# A nanobody against an acidic, partly hydrophobic helical face

The site posed a problem of mixed chemistry. On this sugar ABC transporter substrate-binding protein from Actinomycetes, exposed aromatic and aliphatic side chains lay beside a run of carboxylates. A binder had to cover the greasy surface while accommodating charges that are costly to strip of water.

Target sequence: MMRDAVFLPLTMEAAGNCTSGLRHKAEAANRAAADCWTALVGDCDTTSRRTLILTLHDLSEATAGTVQYRRVAEAEALIDEAVREGDGEEFAEALVGYDLAVATVLSRLRSQSA

Starting nanobody (VHH): QWQLVESGGGLVQAGGSLRLSCTASGFTLSNYYVGWYRQTAGNEREWVAFILRSGDTIYADSVEGRFTISRDNAKNTVYLQMNSLKPEDTAVYYCAARRQIPGTKIQETYWGQGTPVTVSS

Here is the predicted structure of the unmutated complex.
């Protein structure tokens, strides 16, 4: 059985020192991204797009009110477009940008808490 | 005529290593993101590793840390270095070159014929 790929490695690492709610959001988004990637490269129709959009948005809202929020929202929109276009490469590249933006926010929350 | 040809498969003991190659002829592989898939008898083909045109790599969790995908554009070739092989890695390995045709929803995919890998315990 194939295990989930890690698409948000920086975010999941940063979330490890955050609330359990943030860890769960990061894990859900990563799992949804892995499912969507598998569908895109397997040439199989799936309904994983909606789950990904919802989990990414839920995670993105944890970055609201920060200077990074615009970058997070822009990356989220790029991911959605790549899925609509069926473009697996654009999908993966947009997730790299999203991961960095979100992880930057979560790392700063961790630093301030320490 | 375009072709993708895999090579490098074979029989290896658990813990051993193999290096698979995927070479394109008739088209330029650097214009595609390239992945390795594997298939065991009676099962669906599953993706294993991808390398994007940017050079970014993606690995299935089952092979992360053990397999490395790389690209040599001068040789029109993509490699899969497989280390610390396990019996469950036994499969026929396929490479695929993929791209979204710009301005369309058409996915262009070229497949190789496959190269078998057997990992004995």
């Amino acid at each position: 059985m194939m295990r989930d790929a890690v698409f948000l490695p920086l975010t999941m690492e940063a979330a490890g020192n955050c609330t359990s709610g943030l860890r769960h959001k990061a894990e859900a988004a990563n799992r949804a991204a892995a499912d969507c990637w598998t569908a895109l490269v397997g040439d199989c129709d799936t309904t994983s797009r909606r789950t990904l959009i919802l989990t990414l948005h839920d995670l993105s809202e944890a970055t609201a009110g920060t200077v990074q929020y615009r970058r997070v929202a822009e990356a989220e929109a790029l991911i959605d477009e790549a899925v609509r276009e069926g473009d697996g490469e654009e999908f993966a590249e947009a997730l790299v940008g999203y991961d960095l933006a979100v992880a930057t926010v979560l790392s700063r929350l961790r630093s301030q808490s320490a | 005529q375009w072709q993708l040809v895999e090579s490098g498969g074979g029989l290896v003991q658990a813990g051993g290593s193999l290096r698979l190659s995927c070479t394109a002829s008739g088209f330029t592989l650097s214009n595609y993101y390239v992945g390795w898939y594997r298939q065991t008898a009676g099962n669906e083909r599953e993706w294993v590793a991808f390398i994007l045109r940017s050079g970014d790599t993606i690995y299935a969790d089952s092979v992360e840390g053990r397999f490395t995908i790389s690209r040599d554009n001068a040789k029109n070739t993509v490699y899969l270095q497989m280390n610390s092989l396990k019996p469950e890695d036994t499969a026929v390995y396929y490479c695929a070159a993929r791209r979204q045709i710009p301005g369309t929803k058409i996915q262009e995919t070229y497949w190789g014929q496959g190269t078998p890998v057997t990992v004995s315990s």

Every complex described here was modelled, and every binding outcome was predicted from those models rather than measured. Residues are numbered sequentially along each chain, not by an antibody scheme.

At the start, the nanobody's framework Trp47 and its CDR2 residues Phe50 and Ile58 gathered around target Trp37. Binder Arg53 formed a salt bridge with target Glu89, while in CDR3, Arg98 and Gln100 hydrogen bonded to the target backbone at Val41 and Glu85, respectively. This design served as the first lead, and each round was compared with the current lead.

## CDR2 and its neighbours on the helical face

Round 1 changed phenylalanine 50 to leucine and arginine 53 to lysine, both in CDR2, and predicted binding was far weaker. Phe50 had rested against target Trp37 and Val41, and Arg53 had held target Glu89 through both side chain and backbone. The variant could not be placed reliably. Although both substitutions were conservative, losing the aromatic ring, the guanidinium or both may have loosened the fit.

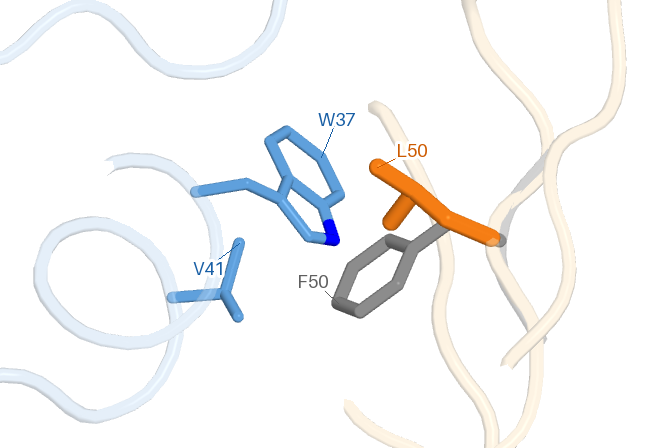
Phenylalanine 50 to leucine is overlaid on the earlier pose beside target Trp37 and Val41, with the old side chain gray, the new one orange and the target's residues blue. The close-ups each come from a single predicted structure, whose polar contacts are dashed; the discussion ignores those that don't recur across predictions.

Round 2 combined tyrosine 33 to leucine and valine 34 to threonine in CDR1, aspartate 56 to leucine in CDR2, and glutamine 100 to lysine in CDR3. Predicted affinity increased, and this became the current lead. Asp56 had sat near the like charge of target Glu93, whereas Leu56 lay against target Ala92 and Val96, plausibly exchanging repulsion for hydrophobic contact. Lys100 gave up the glutamine's hydrogen bond but brought a positive charge alongside target Glu85 and Asp87. Leu33 kept the tyrosine's contact with target Trp37 while losing Gly88 and Glu89, and position 34 made no lasting contact in either form. All four were carried forward, with their separate contributions unresolved.

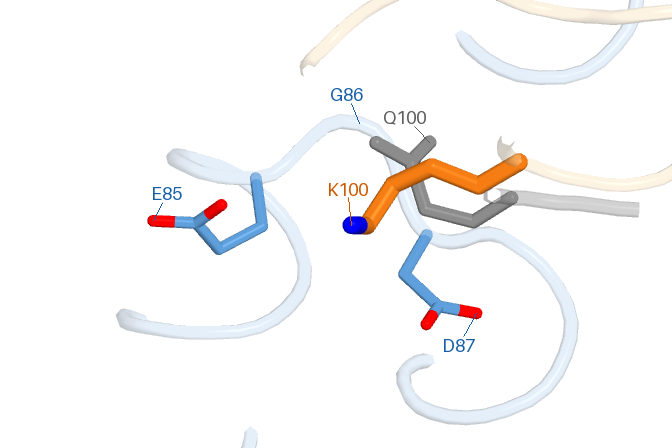
Glutamine 100 to lysine is shown with target Glu85, Gly86 and Asp87.

In round 3, leucine 33 to asparagine and leucine 56 to valine gave a much poorer predicted binder, with no dependable pose. The leucines had covered target Trp37 and the Ala92 and Val96 patch, respectively. A polar amide would be a less natural partner for the indole, and a valine might fall short of the patch.

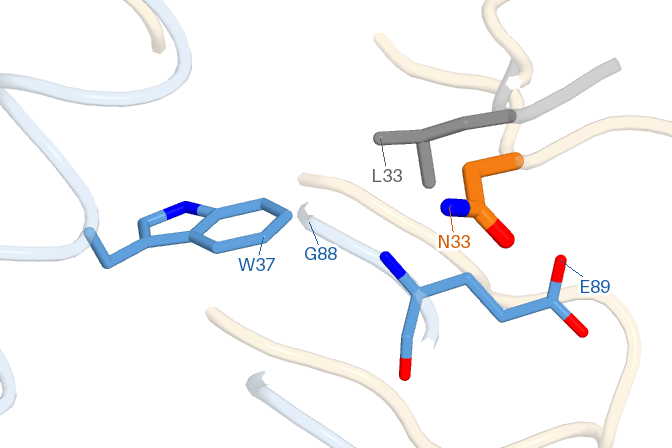
Leucine 33 to asparagine is shown with target Trp37, Gly88 and Glu89.

Round 4 introduced serine 54 to histidine and leucine 56 to threonine in CDR2, with arginine 98 to histidine and threonine 109 to serine in CDR3. The variant underperformed badly in silico, and its placement was uncertain. In the current lead, Arg98 hydrogen bonded to the backbone of target Leu40 and Val41 and paired with Asp43, a role that a shorter, mostly neutral histidine seemed unlikely to fill. The hydrogen bond from Ser54 to target Glu93 and the Leu56 packing were also at stake, whereas Thr109 had only grazed target Asp43.

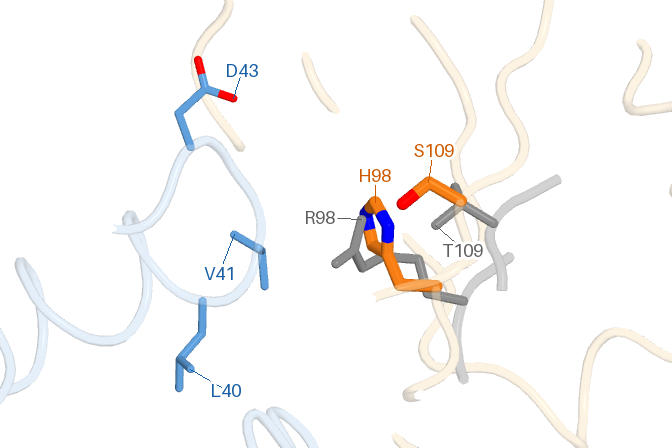
Arginine 98 to histidine and threonine 109 to serine are shown with target Leu40, Val41 and Asp43.

Round 5 took leucine 52 to valine, arginine 53 to tyrosine, isoleucine 58 to valine and arginine 98 to serine. Predicted affinity was far lower, and no convincing complex emerged. Leu52 had lain along target Glu89 and Glu93, and Ile58 against target Phe7 and Trp37. Shortening both while removing two arginines from an acidic interface probably cost packing and electrostatic attraction together.

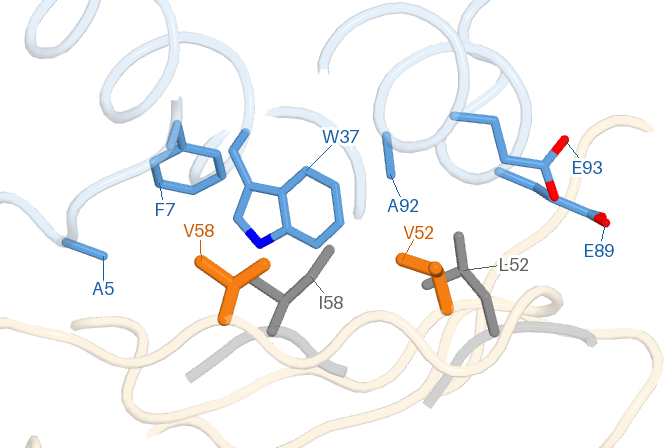
Isoleucine 58 to valine and leucine 52 to valine appear with target residues including Phe7, Trp37, Glu89 and Glu93.

## Along CDR3

Round 6 paired isoleucine 58 to leucine with three CDR3 substitutions: isoleucine 106 to glycine, glutamine 107 to histidine and threonine 109 to asparagine. Predicted affinity decreased. Leu58 still met target Phe7 and Trp37, His107 preserved a hydrogen bond to the backbone of target Gly86, and position 106 had no persistent contact before or after. Only the glancing touch of Thr109 on target Asp43 disappeared, so the contacts did not readily explain the result.

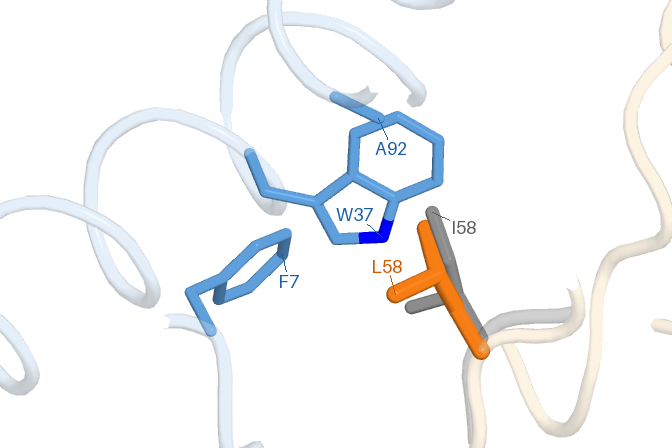
Isoleucine 58 to leucine is shown with target Phe7, Trp37 and Ala92.

With arginine 98 to asparagine and lysine 105 to glutamate in round 7, predicted binding was much weaker. The model settled on no trustworthy arrangement. Asparagine lacked the reach and charge that Arg98 had used around target Val41 and Asp43, and the glutamate put an acid where Lys105 had brushed target Arg84 and Glu85. Either could have been responsible.

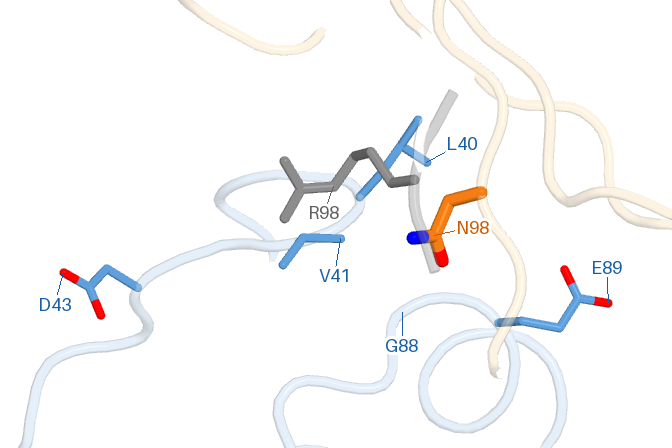
Arginine 98 to asparagine appears with target residues including Leu40, Val41 and Asp43.

## CDR1 and CDR2 beside the helix glutamates

Round 8 returned threonine 34 to valine and changed serine 54 to lysine. The variant outperformed the current lead in silico and replaced it. Ser54 had hydrogen bonded to target Glu93, while Lys54 only skimmed target Glu89 and Glu93. Attraction to those carboxylates would not require tight contact and may have accounted for the gain. However, Val34, still without a stable target contact, might instead have helped by supporting the nanobody's fold.

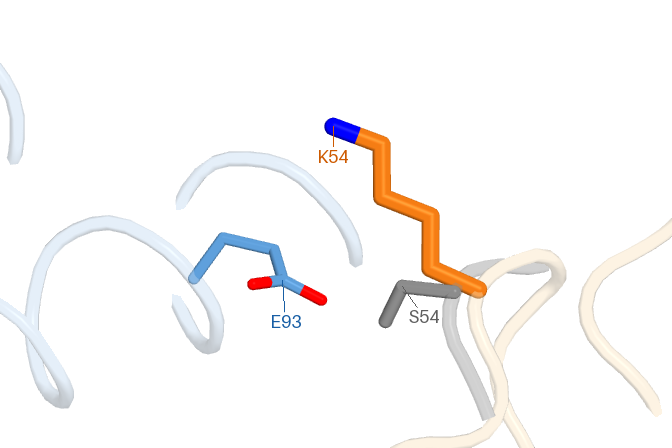
Serine 54 to lysine is shown with target Glu93.

Round 9 made a single substitution, leucine 33 to tyrosine, and predicted affinity was higher. The restored tyrosine leaned on target Glu89, where the leucine had touched target Trp37, and binder Lys54 now settled against target Glu93. Here the credit belonged to one residue, perhaps because the larger ring helped seat the neighbouring CDR2 on the helix. This design became the current lead.

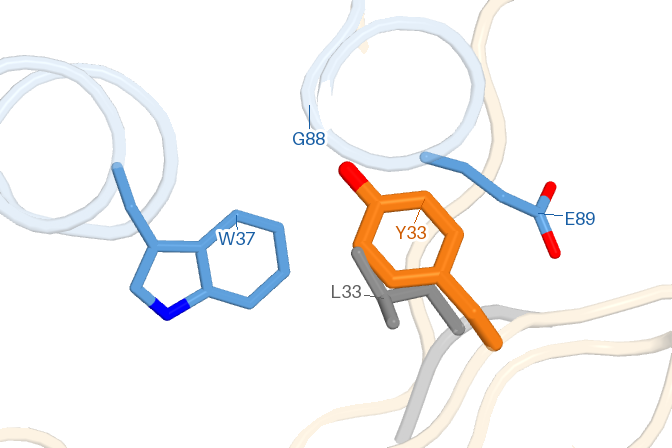
Leucine 33 to tyrosine is shown with target Trp37, Gly88 and Glu89.

## The acidic loop and the CDR2 contacts

Round 10 changed leucine 56 to arginine, isoleucine 58 to leucine, arginine 98 to valine and lysine 100 to arginine, producing a far poorer predicted binder. It had no reliable docking. In the current lead, Lys100 formed a salt bridge with target Glu85, and Arg98 rested on target Val41. Position 100 kept its charge, but a charge facing target Ala92 and Val96, or the shortened side chain at binder position 98, could each have been damaging.

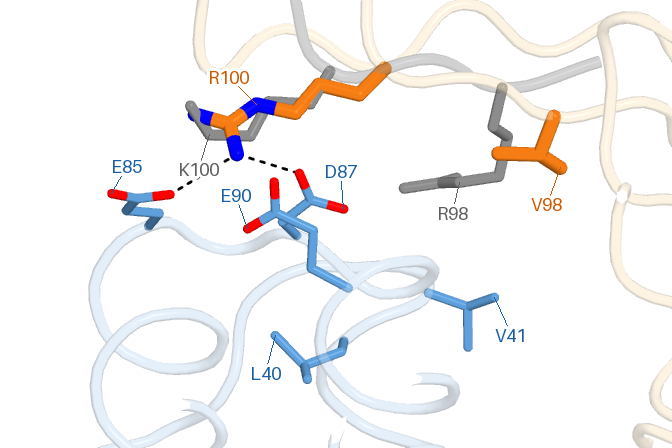
Lysine 100 to arginine and arginine 98 to valine appear with target residues including Val41, Glu85 and Asp87.

In round 11, leucine 52 to phenylalanine, lysine 54 to arginine, isoleucine 58 to aspartate and lysine 100 to tyrosine decreased predicted affinity sharply and left the pose undetermined. Aspartate seemed ill suited to the rings of target Phe7 and Trp37, and tyrosine could not make the salt bridge to target Glu85. The bulkier residues at binder positions 52 and 54 may also have crowded target Glu93.

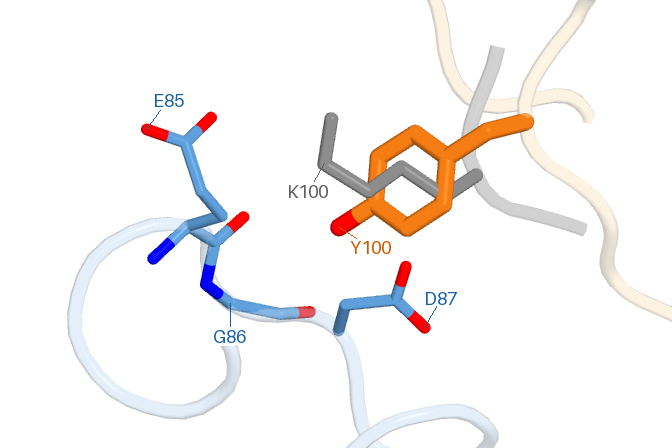
Lysine 100 to tyrosine is overlaid on the earlier pose with target Glu85, Gly86 and Asp87.

Round 12 changed lysine 54 to histidine and lysine 100 to tyrosine, and predicted binding was far weaker. No credible complex was obtained. Both lysines had faced acids, Lys54 at target Glu93 and Lys100 at target Glu85 and Asp87, which suggested that lost charge complementarity was the cause.

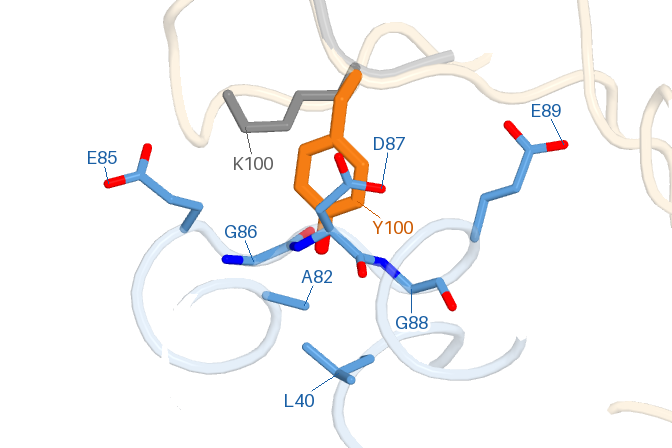
Lysine 100 to tyrosine is overlaid on the earlier pose among target residues including Glu85, Asp87 and Glu89.

Round 13, lysine 100 to histidine with lysine 105 to asparagine, underperformed by a wide margin in silico, and the nanobody shifted on the target. His100 still lay against target Glu85 and Asp87 but formed no salt bridge. Asn105 scarcely reached Glu85, against which Lys105 had packed. Mere contact with this acidic stretch appeared to be a poor replacement for positive charge.

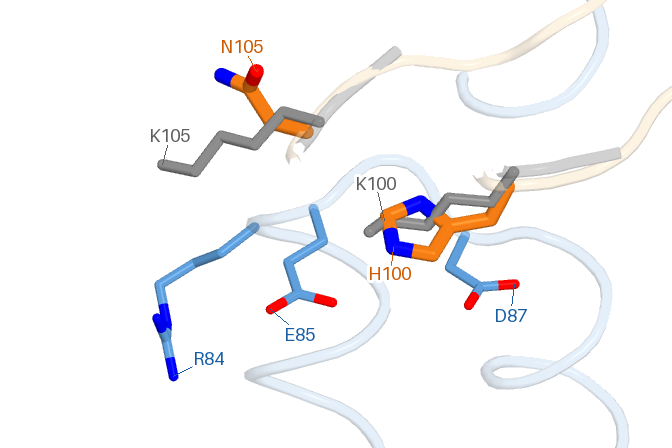
Lysine 100 to histidine and lysine 105 to asparagine are shown with target Arg84, Glu85 and Asp87.

## Around the target's Trp37 and Val41

Round 14 brought phenylalanine 50 to asparagine, leucine 56 to methionine, lysine 100 to tyrosine and lysine 105 to tyrosine. Predicted affinity was much lower, and the nanobody adopted a different pose. Asn50 met target Leu100 instead of Trp37 and Val41, and Met56 moved to a surface that included target Arg71, Glu74 and Leu78. The tyrosines left the acidic stretch, Tyr100 for target Ala92 and Tyr105 for target Met2, Ala5 and Trp37. Removing aromatic and charged anchors together probably left too little to specify the original orientation.

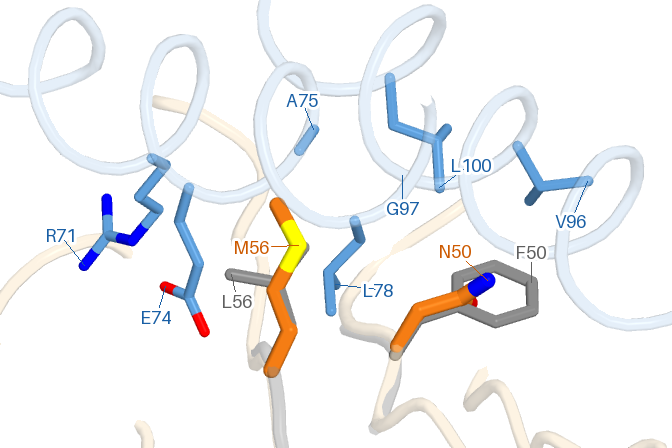
Leucine 56 to methionine and phenylalanine 50 to asparagine are shown, with the earlier binder overlaid on the variant's pose, near target Arg71, Glu74, Leu78 and Leu100.

After tyrosine 59 to valine in CDR2 and arginine 98 to asparagine, the round 15 variant was a much poorer predicted binder that could not be positioned with confidence. Tyr59 had made only marginal contact with target Ala5, so suspicion fell on the loss of Arg98 from target Val41, although a structural role for the tyrosine could not be excluded.

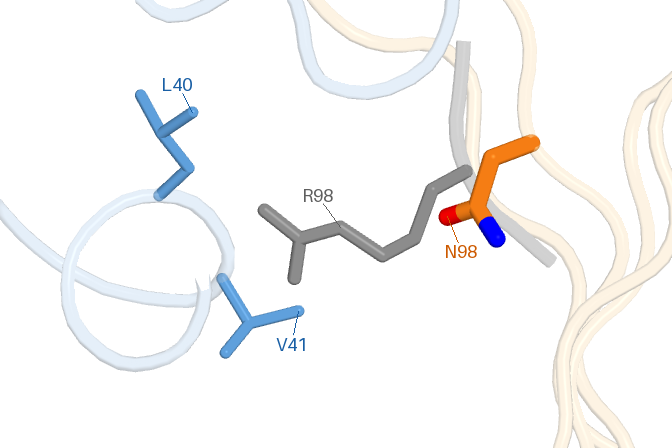
Arginine 98 to asparagine is shown with target Leu40 and Val41.

Round 16 changed tyrosine 33 to threonine and leucine 52 to tryptophan, and predicted affinity decreased greatly, with no well-defined binding mode. Both original residues had pressed against target Glu89. Threonine may have left a gap there, while tryptophan may have been too large for the space along target Glu89 and Glu93.

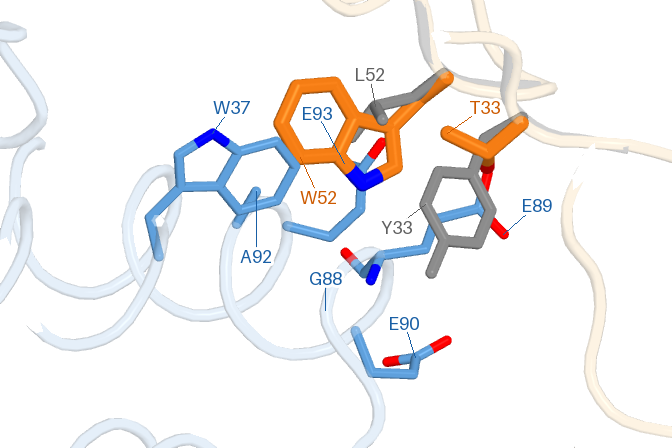
Leucine 52 to tryptophan and tyrosine 33 to threonine are overlaid on the earlier pose near target Trp37, Glu89 and Glu93.

Round 17 combined tyrosine 33 to phenylalanine, phenylalanine 50 to arginine, leucine 56 to valine and isoleucine 58 to proline. It underperformed severely in silico and yielded no secure placement. Arginine put a charge where Phe50 had covered target Trp37 and Val41, and proline could have distorted the strand that presented Ile58 to target Phe7 and Trp37. The two milder substitutions could not be judged separately.

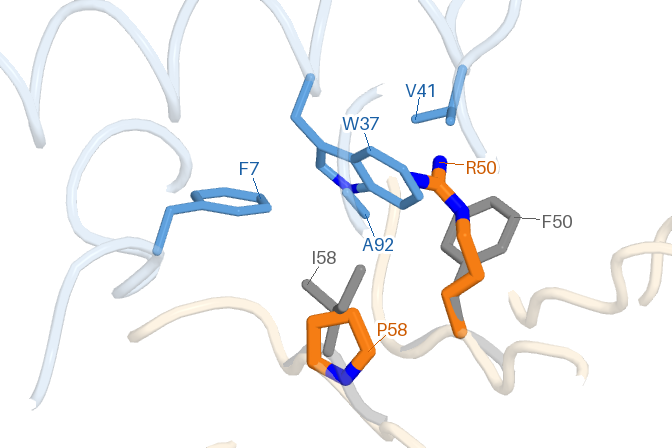
Phenylalanine 50 to arginine and isoleucine 58 to proline are overlaid on the earlier pose with target Phe7, Trp37, Val41 and Ala92.

## The interface as a whole

The best design was the one from round 9, whose predicted binding was far stronger than that of the starting nanobody. Its net substitutions were serine 54 to lysine, aspartate 56 to leucine and glutamine 100 to lysine, and its interface was modelled with confidence.

Final sequence: QWQLVESGGGLVQAGGSLRLSCTASGFTLSNYYVGWYRQTAGNEREWVAFILRKGLTIYADSVEGRFTISRDNAKNTVYLQMNSLKPEDTAVYYCAARRKIPGTKIQETYWGQGTPVTVSS

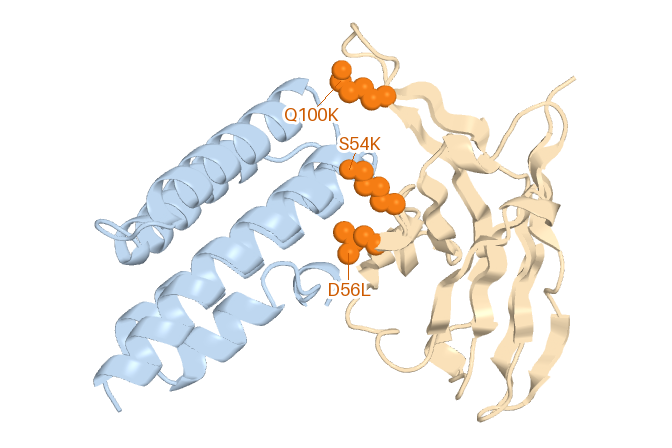
The whole final complex is shown with the target pale blue, the binder pale orange and the side chains that differ from the start as orange spheres.

The predictions favored a hydrophobic centre bordered by positive charge. In the centre, binder Trp47, Phe50 and Ile58 surrounded target Trp37, binder Tyr37 and Arg98 covered target Val41, and binder Leu56 reached target Ala92 and Val96. Tyrosine was preferred to leucine at binder position 33, where it joined Leu52 against target Glu89. Along the border, binder Arg53 met target Glu89, Lys54 met target Glu93, and Lys100 and Lys105 met target Glu85.

Because most substitutions came in groups, the cautions remain inferences. The predictions disfavored small or polar residues at binder positions 50, 56 and 58, a change of size at 52, anything shorter than arginine at 98, and neutral or acidic replacements for the lysines. They favored keeping aromatic and full-sized aliphatic side chains on the greasy surface, with long basic ones facing the carboxylates.